# Antibody variants against a Paramecium MSP domain

The target is an MSP domain-containing protein from Paramecium, and the sequence here may cover just one domain. Its site spans strands and loops, mixing lysines and arginines with nonpolar, polar and acidic residues.

Target: MIATEQFDCLPIEEVSTMLGSIQMKEYPIFDVQKGVLTKKKVKYHNYDDEEIEIRFECEQSQYCTVNDKVVKIPPKGLDFLRIRILVPSNCQEHQISLTVDAHDKQTGLIKQKIIFKLNVVNP

Starting antibody Fv: VH: QVQLVQSGAEVKKPGSSVKVSCKASGYTSTDPVVSWVRQAPGQGLEYLGIILFGNGVTNYNEKFKGRVTITADKSTSTAYMELSSLRSEDTAVYYCAREGDDDDDYDSLFDVWGQGTMVTVSS VL: DVVMTQSPLSLPVTLGQPASISCRSSQSLLDSGGDEVLYWFQQRPGQSPRRLIYKASNRDSGVPDRFSGSGSGTDFTLKISRVEAEDVGVYYCMQTRSTPYTFGQGTKLEIK

This is the structural model for those sequences.
């Protein structure tokens, strides 16, 4: 089921690699207009046989916020990372890279880093 | 049920400042988006600005840049709008509008409004 | 700023008859995600605005199905298929394609 109205569902991740024990996922670049709220969501899969609890955190918190609550995902299930982006009107950057850390609440370790690249456009 | 309750009516002298509060209840989200809009007597709606609670990032209508400050207190679920250097033209009802609880697929921006706060500026 | 122009500004309607409100933007409201970021609000006398339609054509929960939104690009329409007494008020369109977000002037709907 694809959400088409409030949060644009991003397509298949462009790159998925491992950096040590951390899975790295990168998504295709997309446009973000200064001063306008942009919402995106992506699937987050639990491939384990047990329930997991994930806390998302954006490393570049000056540009975005993410799920404000821990996401509980049943065995072999999925849920969504939801990201709200607001780039200030006075921003000088033409491209911004956002990294979202997926923290496993049970282990306290980062399980995944999710990378978004923003093409910052003027109104 | 989701509810936004604003502070009471204010009577102000020209040149002073006013700070209007907007307290949210019935929400499960702690990091919403809040916008401020005003309406002069007998007139239409005018956007003032927006704030993301999660990171405090704002965007203002440039018409009011330098006079409007929007802030948020996550611990009390309260947004604030302060307007300085008041003029008689600033006499208006000031509204907050908040994003509702997050459902998938639903655009919640401006879906819930406060009751409005009358600010009267008179010499 | 994106200018939002509503017509008519005053709309007297006989109970039970249809009403149509036009909203035109000075630039396209189609965003890069394919959404028309145009919203409709109703403000009944003495009340706060209430959102009726989001993203041009999506009716909010609890909004009667006699309300419908349509349009694309720069031309948008709110229709009420059969006006009821409770529909009296002022209707506003709003765009979020560009900052600042801007509203139309409003259309005052009255019963003849």
């Amino acid at each position: 089921m694809i959400a088409t109205e409030q949060f644009d569902c991003l397509p298949i991740e462009e790159v998925s690699t491992m950096l040590g024990s951390i899975q790295m996922k990168e998504y295709p670049i997309f446009d973000v207009q200064k001063g306008v709220l942009t919402k995106k969501k992506v699937k987050y899969h639990n491939y384990d046989d047990e329930e997991i609890e994930i806390r998302f955190e954006c490393e570049q918190s000056q540009y975005c916020t993410v799920n404000d609550k821990v996401v509980k995902i049943p065995p072999k299930g999925l849920d969504f990372l939801r990201i709200r982006i607001l780039v200030p009107s006075n921003c000088q950057e033409h491209q911004i890279s956002l990294t979202v850390d997926a923290h496993d609440k049970q282990t306290g370790l980062i399980k995944q880093k999710i990378i978004f690249k923003l093409n910052v456009v003027n109104p | 049920q989701v509810q936004l309750v604003q502070s009471g009516a204010e009577v102000k002298k020209p040149g002073s400042s006013v700070k209007v509060s907007c307290k949210a209840s019935g929400y499960t989200s702690t990091d919403p988006v809040v916008s401020w809009v005003r309406q002069a007597p007998g007139q239409g709606l005018e956007y003032l600005g927006i704030i993301l609670f999660g990171n405090g990032v704002t965007n203002y209508n440039e018409k009011f840049k330098g006079r409007v400050t929007i802030t948020a207190d996550k611990s009390t679920s309260t947004a604030y709008m302060e307007l300085s250097s008041l003029r008689s033209e600033d006499t208006a009802v000031y509204y907050c509008a908040r994003e509702g609880d997050d459902d998938d697929d639903y655009d919640s921006l401006f879906d819930v409004w406060g009751q409005g706060t009358m600010v009267t500026v008179s010499s | 700023d994106v200018v939002m122009t509503q017509s008519p500004l005053s709309l007297p309607v006989t109970l039970g008859q249809p009403a149509s409100i036009s909203c035109r933007s000075s630039q396209s409201l189609l965003d890069s995600g394919g959404d028309e970021v145009l919203y409709w609000f109703q403000q009944r006398p003495g009340q706060s605005p209430r959102r009726l339609i989001y993203k041009a054509s999506n009716r909010d929960s609890g909004v009667p199905d006699r309300f419908s939104g349509s349009g694309s690009g720069t031309d948008f329409t709110l229709k009420i298929s059969r006006v009821e007494a409770e529909d009296v008020g002022v209707y506003y369109c709003m765009q979020t394609r560009s900052t600042p977000y801007t509203f139309g002037q409003g259309t005052k709907l009255e019963i003849k």

All structures and binding changes are computational predictions, with no measurement to confirm them. Residues are numbered sequentially along each chain, not by an antibody scheme. The starting Fv serves as the best design so far until a variant replaces it.

## 1. Heavy chain, S to M at position 29

This CDR-H1 edit is predicted to be very harmful. Serine hydrogen-bonds to target D68, which methionine cannot do. The variant has no reliably modelled placement, so it is unclear whether that bond or the added nonpolar bulk matters. The edit is dropped.

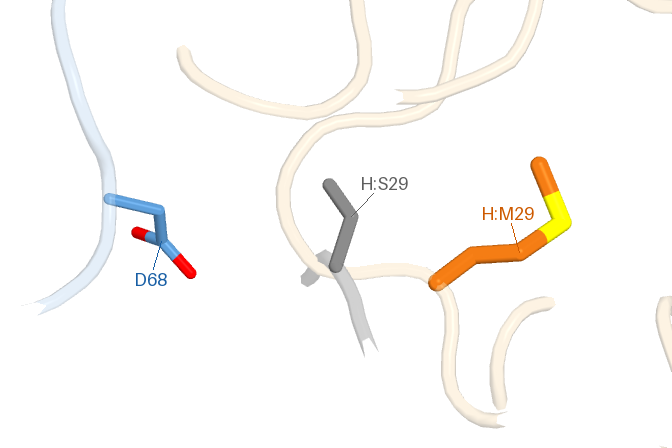
Heavy S to M at position 29 beside target D68, with the old side chain gray, the new one orange and the target blue. Here and below, any dashes link polar atoms that lie close in one sampled model; the discussion ignores those that don't recur across predictions.

## 2. Heavy chain, E to G at position 99

Predicted binding is sharply reduced with glycine in this CDR-H3 position. Glutamate forms salt bridges with target K39 and R84, and without it the complex becomes uncertain. Losing the negative charge probably removes an anchor, and the starting design stands.

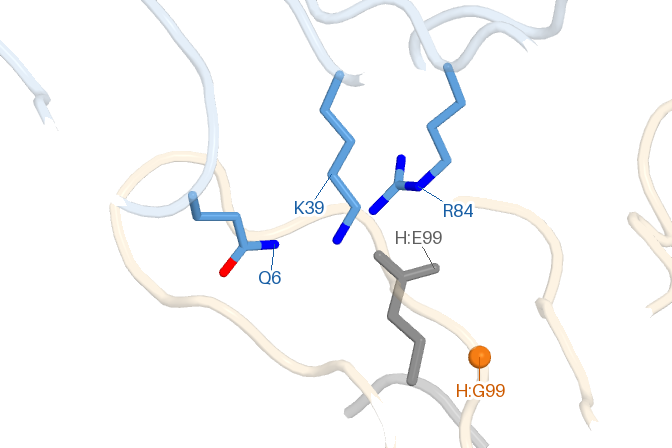
Heavy E to G at position 99, overlaid on the earlier pose, with target K39 and R84.

## 3. Heavy chain, V to Q at position 57

Glutamine here in CDR-H2 leaves predicted binding essentially unchanged. Like valine, it rests against target Q62 and L86, and its amide adds hydrogen bonds to their backbones. Heavy D102, however, loses its salt bridge to target R84, which may cancel the gain. Valine stays.

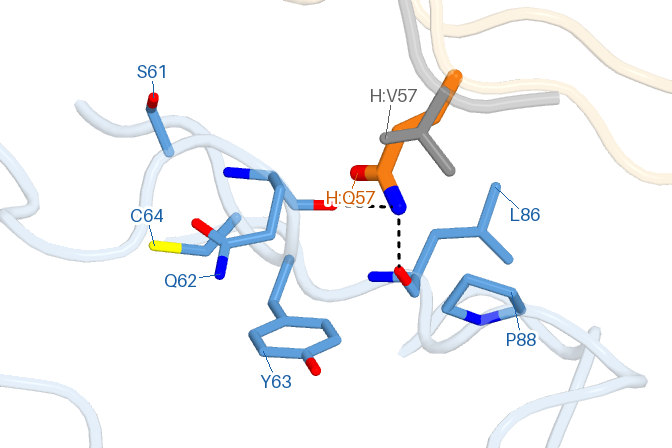
Heavy V to Q at position 57, with target Q62 and L86.

## 4. Light chain, T to Y at position 99

This CDR-L3 variant is expected to be a much weaker binder. Threonine sits against target G35, where the absence of a side chain allows a close approach. A tyrosine ring may be too large for that space, although no dependable structure emerges to show it. The edit is set aside.

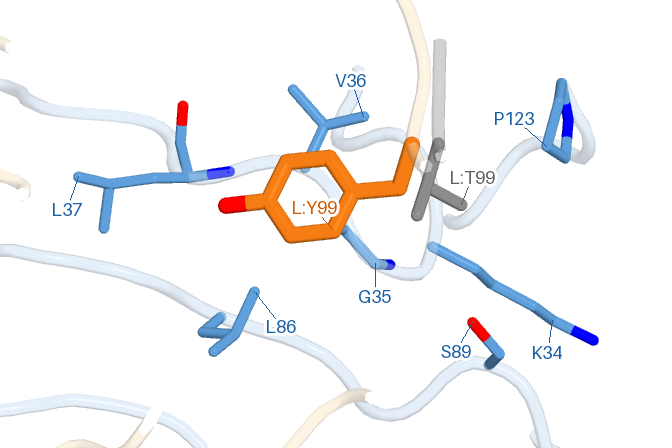
Light T to Y at position 99, overlaid on the earlier pose, with target K34, G35 and V36.

## 5. Heavy chain, E to D at position 99

Shortening this acid is predicted to boost binding greatly. Glutamate pairs with target K39 and R84, whereas aspartate keeps the K39 bridge and packs against target L37. Nearby, the heavy G100 backbone gains a hydrogen bond to target K39, and heavy D101 meets target R82. Heavy N59 also bonds to the target S89 backbone.

The shorter side chain may seat the loop more snugly. That apparently outweighs losing the heavy D102 bridge to target R84 and the hydrogen bonds from heavy S29 to target D68 and light S98 to target Q33. This becomes the best design so far.

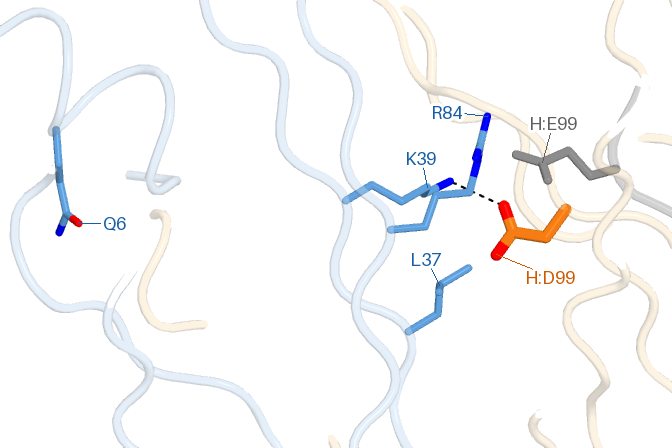
Heavy E to D at position 99, with target L37, K39 and R84.

## 6. Heavy chain, G to D at position 100

The variant is predicted to bind far worse than the best design so far. Glycine bonds to target K39 through its backbone, while the aspartate variant cannot be placed with confidence. Despite the positive charges nearby, this position may need glycine's small size or flexibility. Glycine is retained.

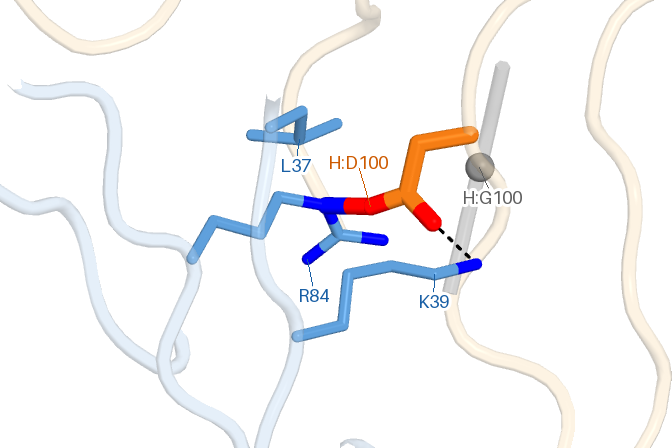
Heavy G to D at position 100, with target L37, K39 and R84.

## 7. Light chain, G to D at position 33

Predicted binding is improved by this CDR-L1 edit. Glycine makes no consistent contact, but aspartate forms a salt bridge with target K40. The added charge pair likely explains the gain, and the edit is carried forward alongside heavy D99.

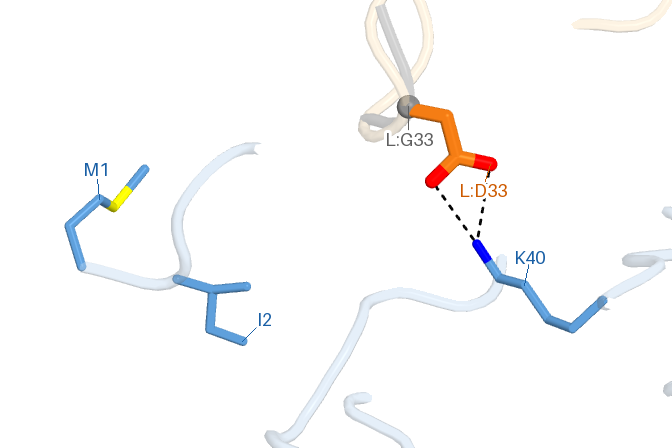
Light G to D at position 33, with target M1, I2 and K40.

## 8. Heavy chain, D to R at position 31

Reversing this CDR-H1 charge is predicted to diminish binding severely. Aspartate lies against target D68, a like charge, so arginine might seem a natural partner. Yet the variant finds no convincing pose, and the contacts do not explain why. Aspartate remains.

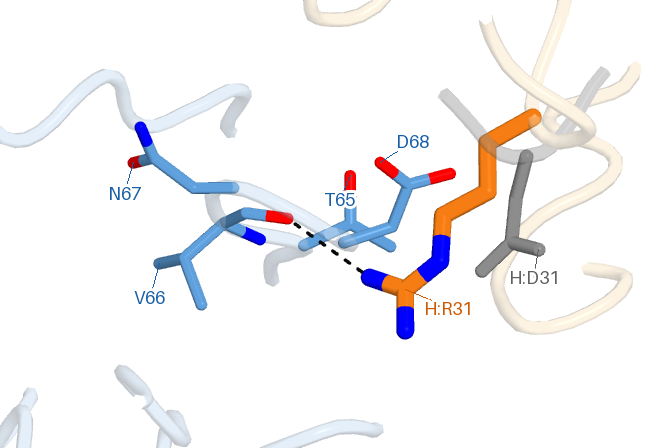
Heavy D to R at position 31, with target N67 and D68.

## 9. Light chain, T to A at position 99

Alanine is predicted to be helpful. It preserves threonine's packing against target G35, while light Y101 gains a hydrogen bond to the target L37 backbone and light R97 loses one to target Q33. Taken with the tyrosine variant, this suggests that a small side chain lets CDR-L3 settle against the target. The edit joins the best design so far.

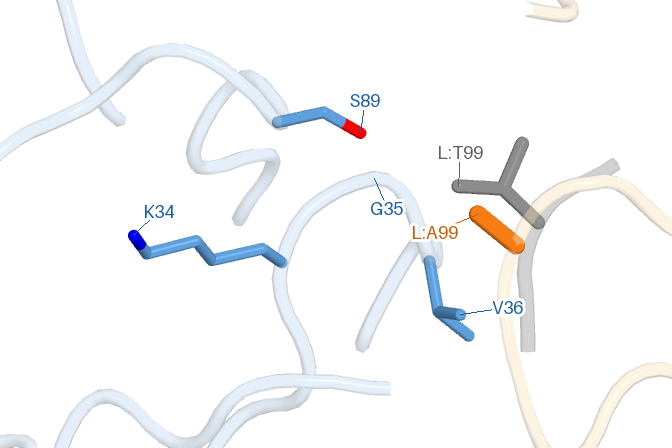
Light T to A at position 99, with target G35 and V36.

## 10. Heavy chain, L to Q at position 52

This CDR-H2 edit is expected to give a far weaker binder. Glutamine keeps leucine's contacts with target L37 and L86 and adds a hydrogen bond to target T65. However, the antibody shifts, breaking the heavy N59 bond to the target S89 backbone and a salt bridge between heavy D101 and target R84. A polar amide probably suits this nonpolar patch poorly, and leucine is kept.

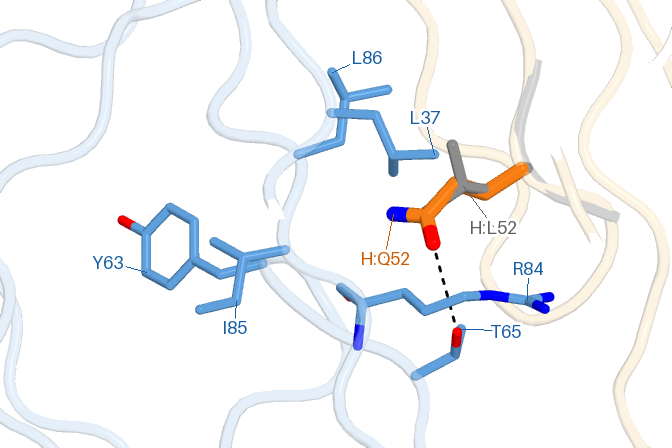
Heavy L to Q at position 52, with target L37, T65 and L86.

## 11. Light chain, R to Y at position 97

This CDR-L3 swap is predicted to be harmless but brings no clear gain. Both side chains only graze target Q33 and V36, which may be why their different chemistry matters so little. It is not carried forward.

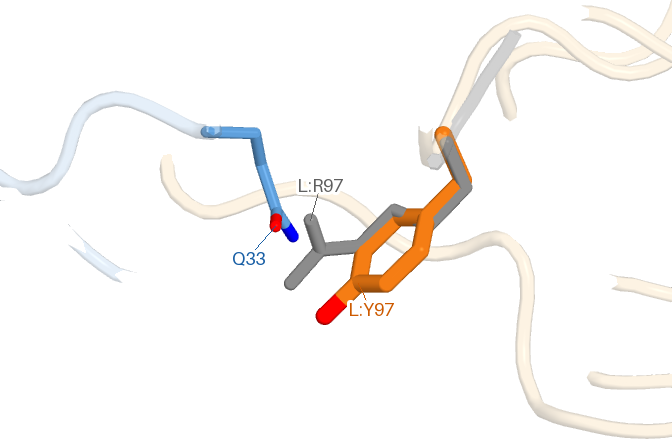
Light R to Y at position 97, with target Q33.

## 12. Heavy chain, S to R at position 29

With arginine, predicted binding is about unchanged. Serine now only brushes target D68 and K69. Arginine forms a salt bridge with target D68 and bonds to the target V66 backbone, but also presses against the like-charged target R84.

Heavy T30 gains hydrogen bonds to target D68 and heavy D31 pairs with target R84, while heavy D101 loses its packing against target R82. Gains and costs may balance, and size alone seems unlikely to explain the methionine result. Serine stays.

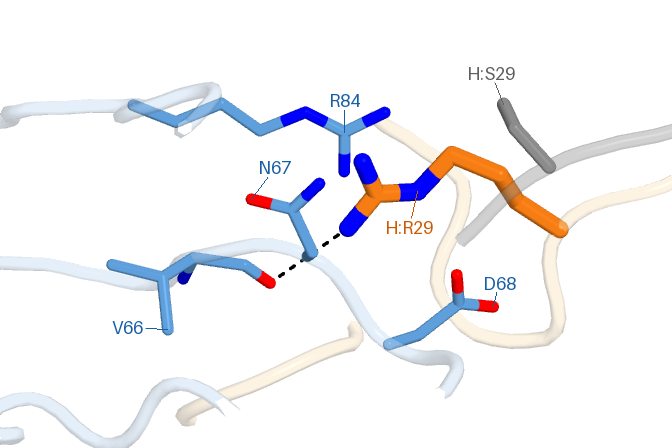
Heavy S to R at position 29, with target V66, D68 and R84.

## 13. Heavy chain, D to G at position 99

Removing this side chain is predicted to be highly harmful. Aspartate's packing against target L37 and bridge to target K39 vanish. Heavy G100 also releases target K39, and heavy D101 releases target R82 and R84. Heavy T30 gains a backbone bond to target D68, but light D33 now meets the like-charged target D8. As in variant 2, the acid appears to anchor CDR-H3, and it is retained.

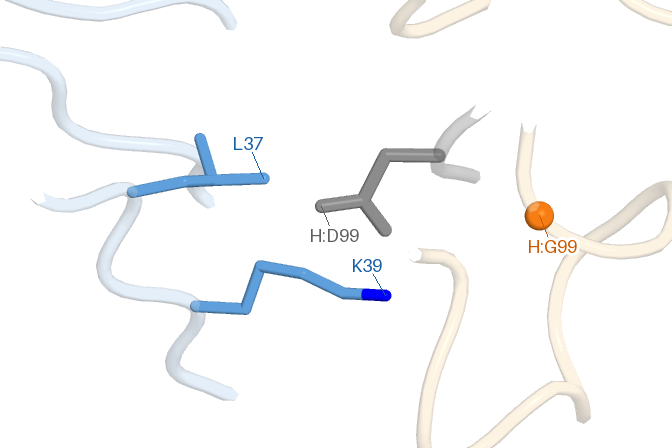
Heavy D to G at position 99, with target L37 and K39.

## 14. Heavy chain, L to F at position 52

The phenylalanine variant is predicted to bind much worse. Leucine fits against target L37 and L86, whereas the ring leaves the binding arrangement unresolved. Considered with glutamine, this suggests that shape matters as well as nonpolar character. The edit is dropped.

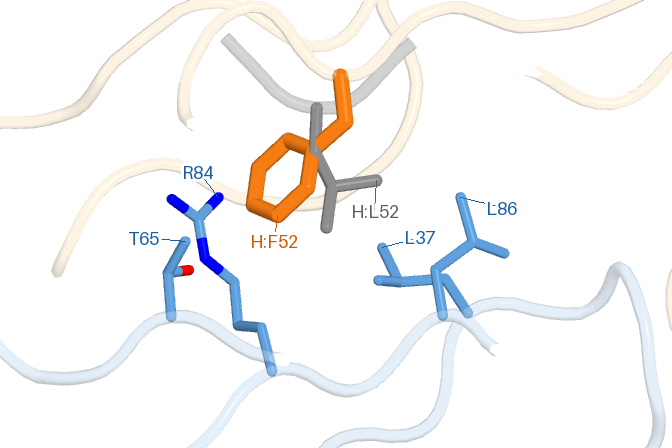
Heavy L to F at position 52, with target L37 and L86.

## 15. Heavy chain, N to Y at position 55

Predicted binding is greatly reduced by this CDR-H2 edit. Asparagine bonds to the target S61 backbone and rests against target T65, while tyrosine merely packs against target S61 and Q62. Heavy T28, G100 and D101 also lose contacts with target K69, K39 and R82, respectively. The ring may unsettle the wider interface, and asparagine is kept.

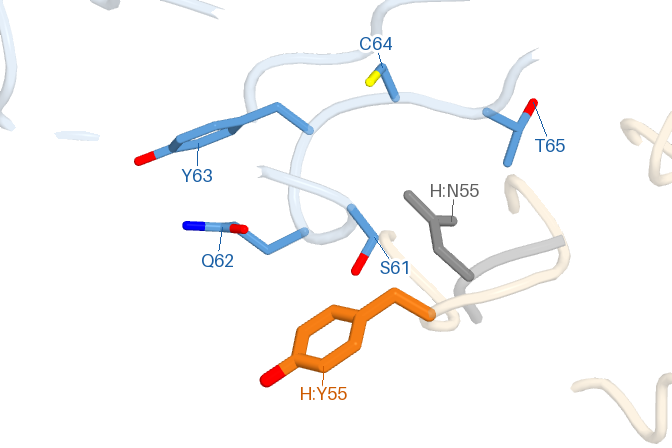
Heavy N to Y at position 55, with target S61, Q62 and T65.

## The best design and what the target favors

The best design overall is variant 9, which combines heavy E to D at position 99, light G to D at position 33 and light T to A at position 99. It is predicted to bind far better than the start, through a confidently modelled interface.

Final Fv: VH: QVQLVQSGAEVKKPGSSVKVSCKASGYTSTDPVVSWVRQAPGQGLEYLGIILFGNGVTNYNEKFKGRVTITADKSTSTAYMELSSLRSEDTAVYYCARDGDDDDDYDSLFDVWGQGTMVTVSS VL: DVVMTQSPLSLPVTLGQPASISCRSSQSLLDSDGDEVLYWFQQRPGQSPRRLIYKASNRDSGVPDRFSGSGSGTDFTLKISRVEAEDVGVYYCMQTRSAPYTFGQGTKLEIK

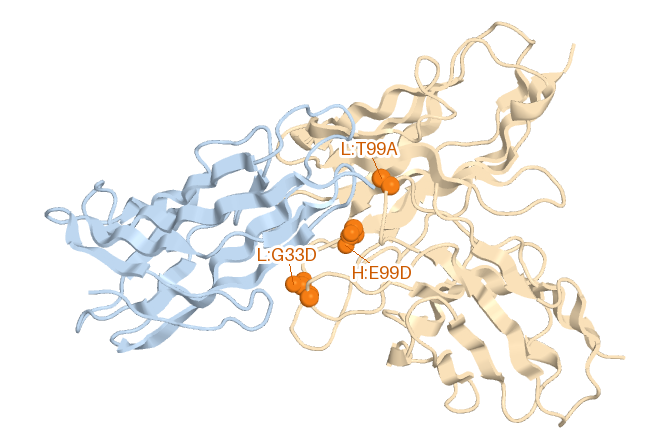
The final complex, with the target pale blue, the antibody pale orange and side chains that differ from the start as orange spheres.

The predictions favor well-placed acids facing the target's basic strands. Heavy D99 appears central, pairing with target K39, and aspartate is preferred there to glutamate. Heavy D101 through D104 form salt bridges with target R84, K39, R82 and K41, respectively, and light D33 reaches target K40.

They also favor a close fit: an aliphatic heavy L52 against target L37 and L86, a compact hydrogen-bonding heavy N55 beside target S61, glycine at heavy 100, and a small light A99 against target G35. Heavy 57 and light 97 each tolerate the one alternative tried.

The predictions argue against removing the acid at heavy 99, placing rings at heavy 52, heavy 55 or light 99, and using glutamine at heavy 52 or methionine at heavy 29. Aspartate at heavy 100 and arginine at heavy 31 are also disfavored, even with an opposite charge close by on the target.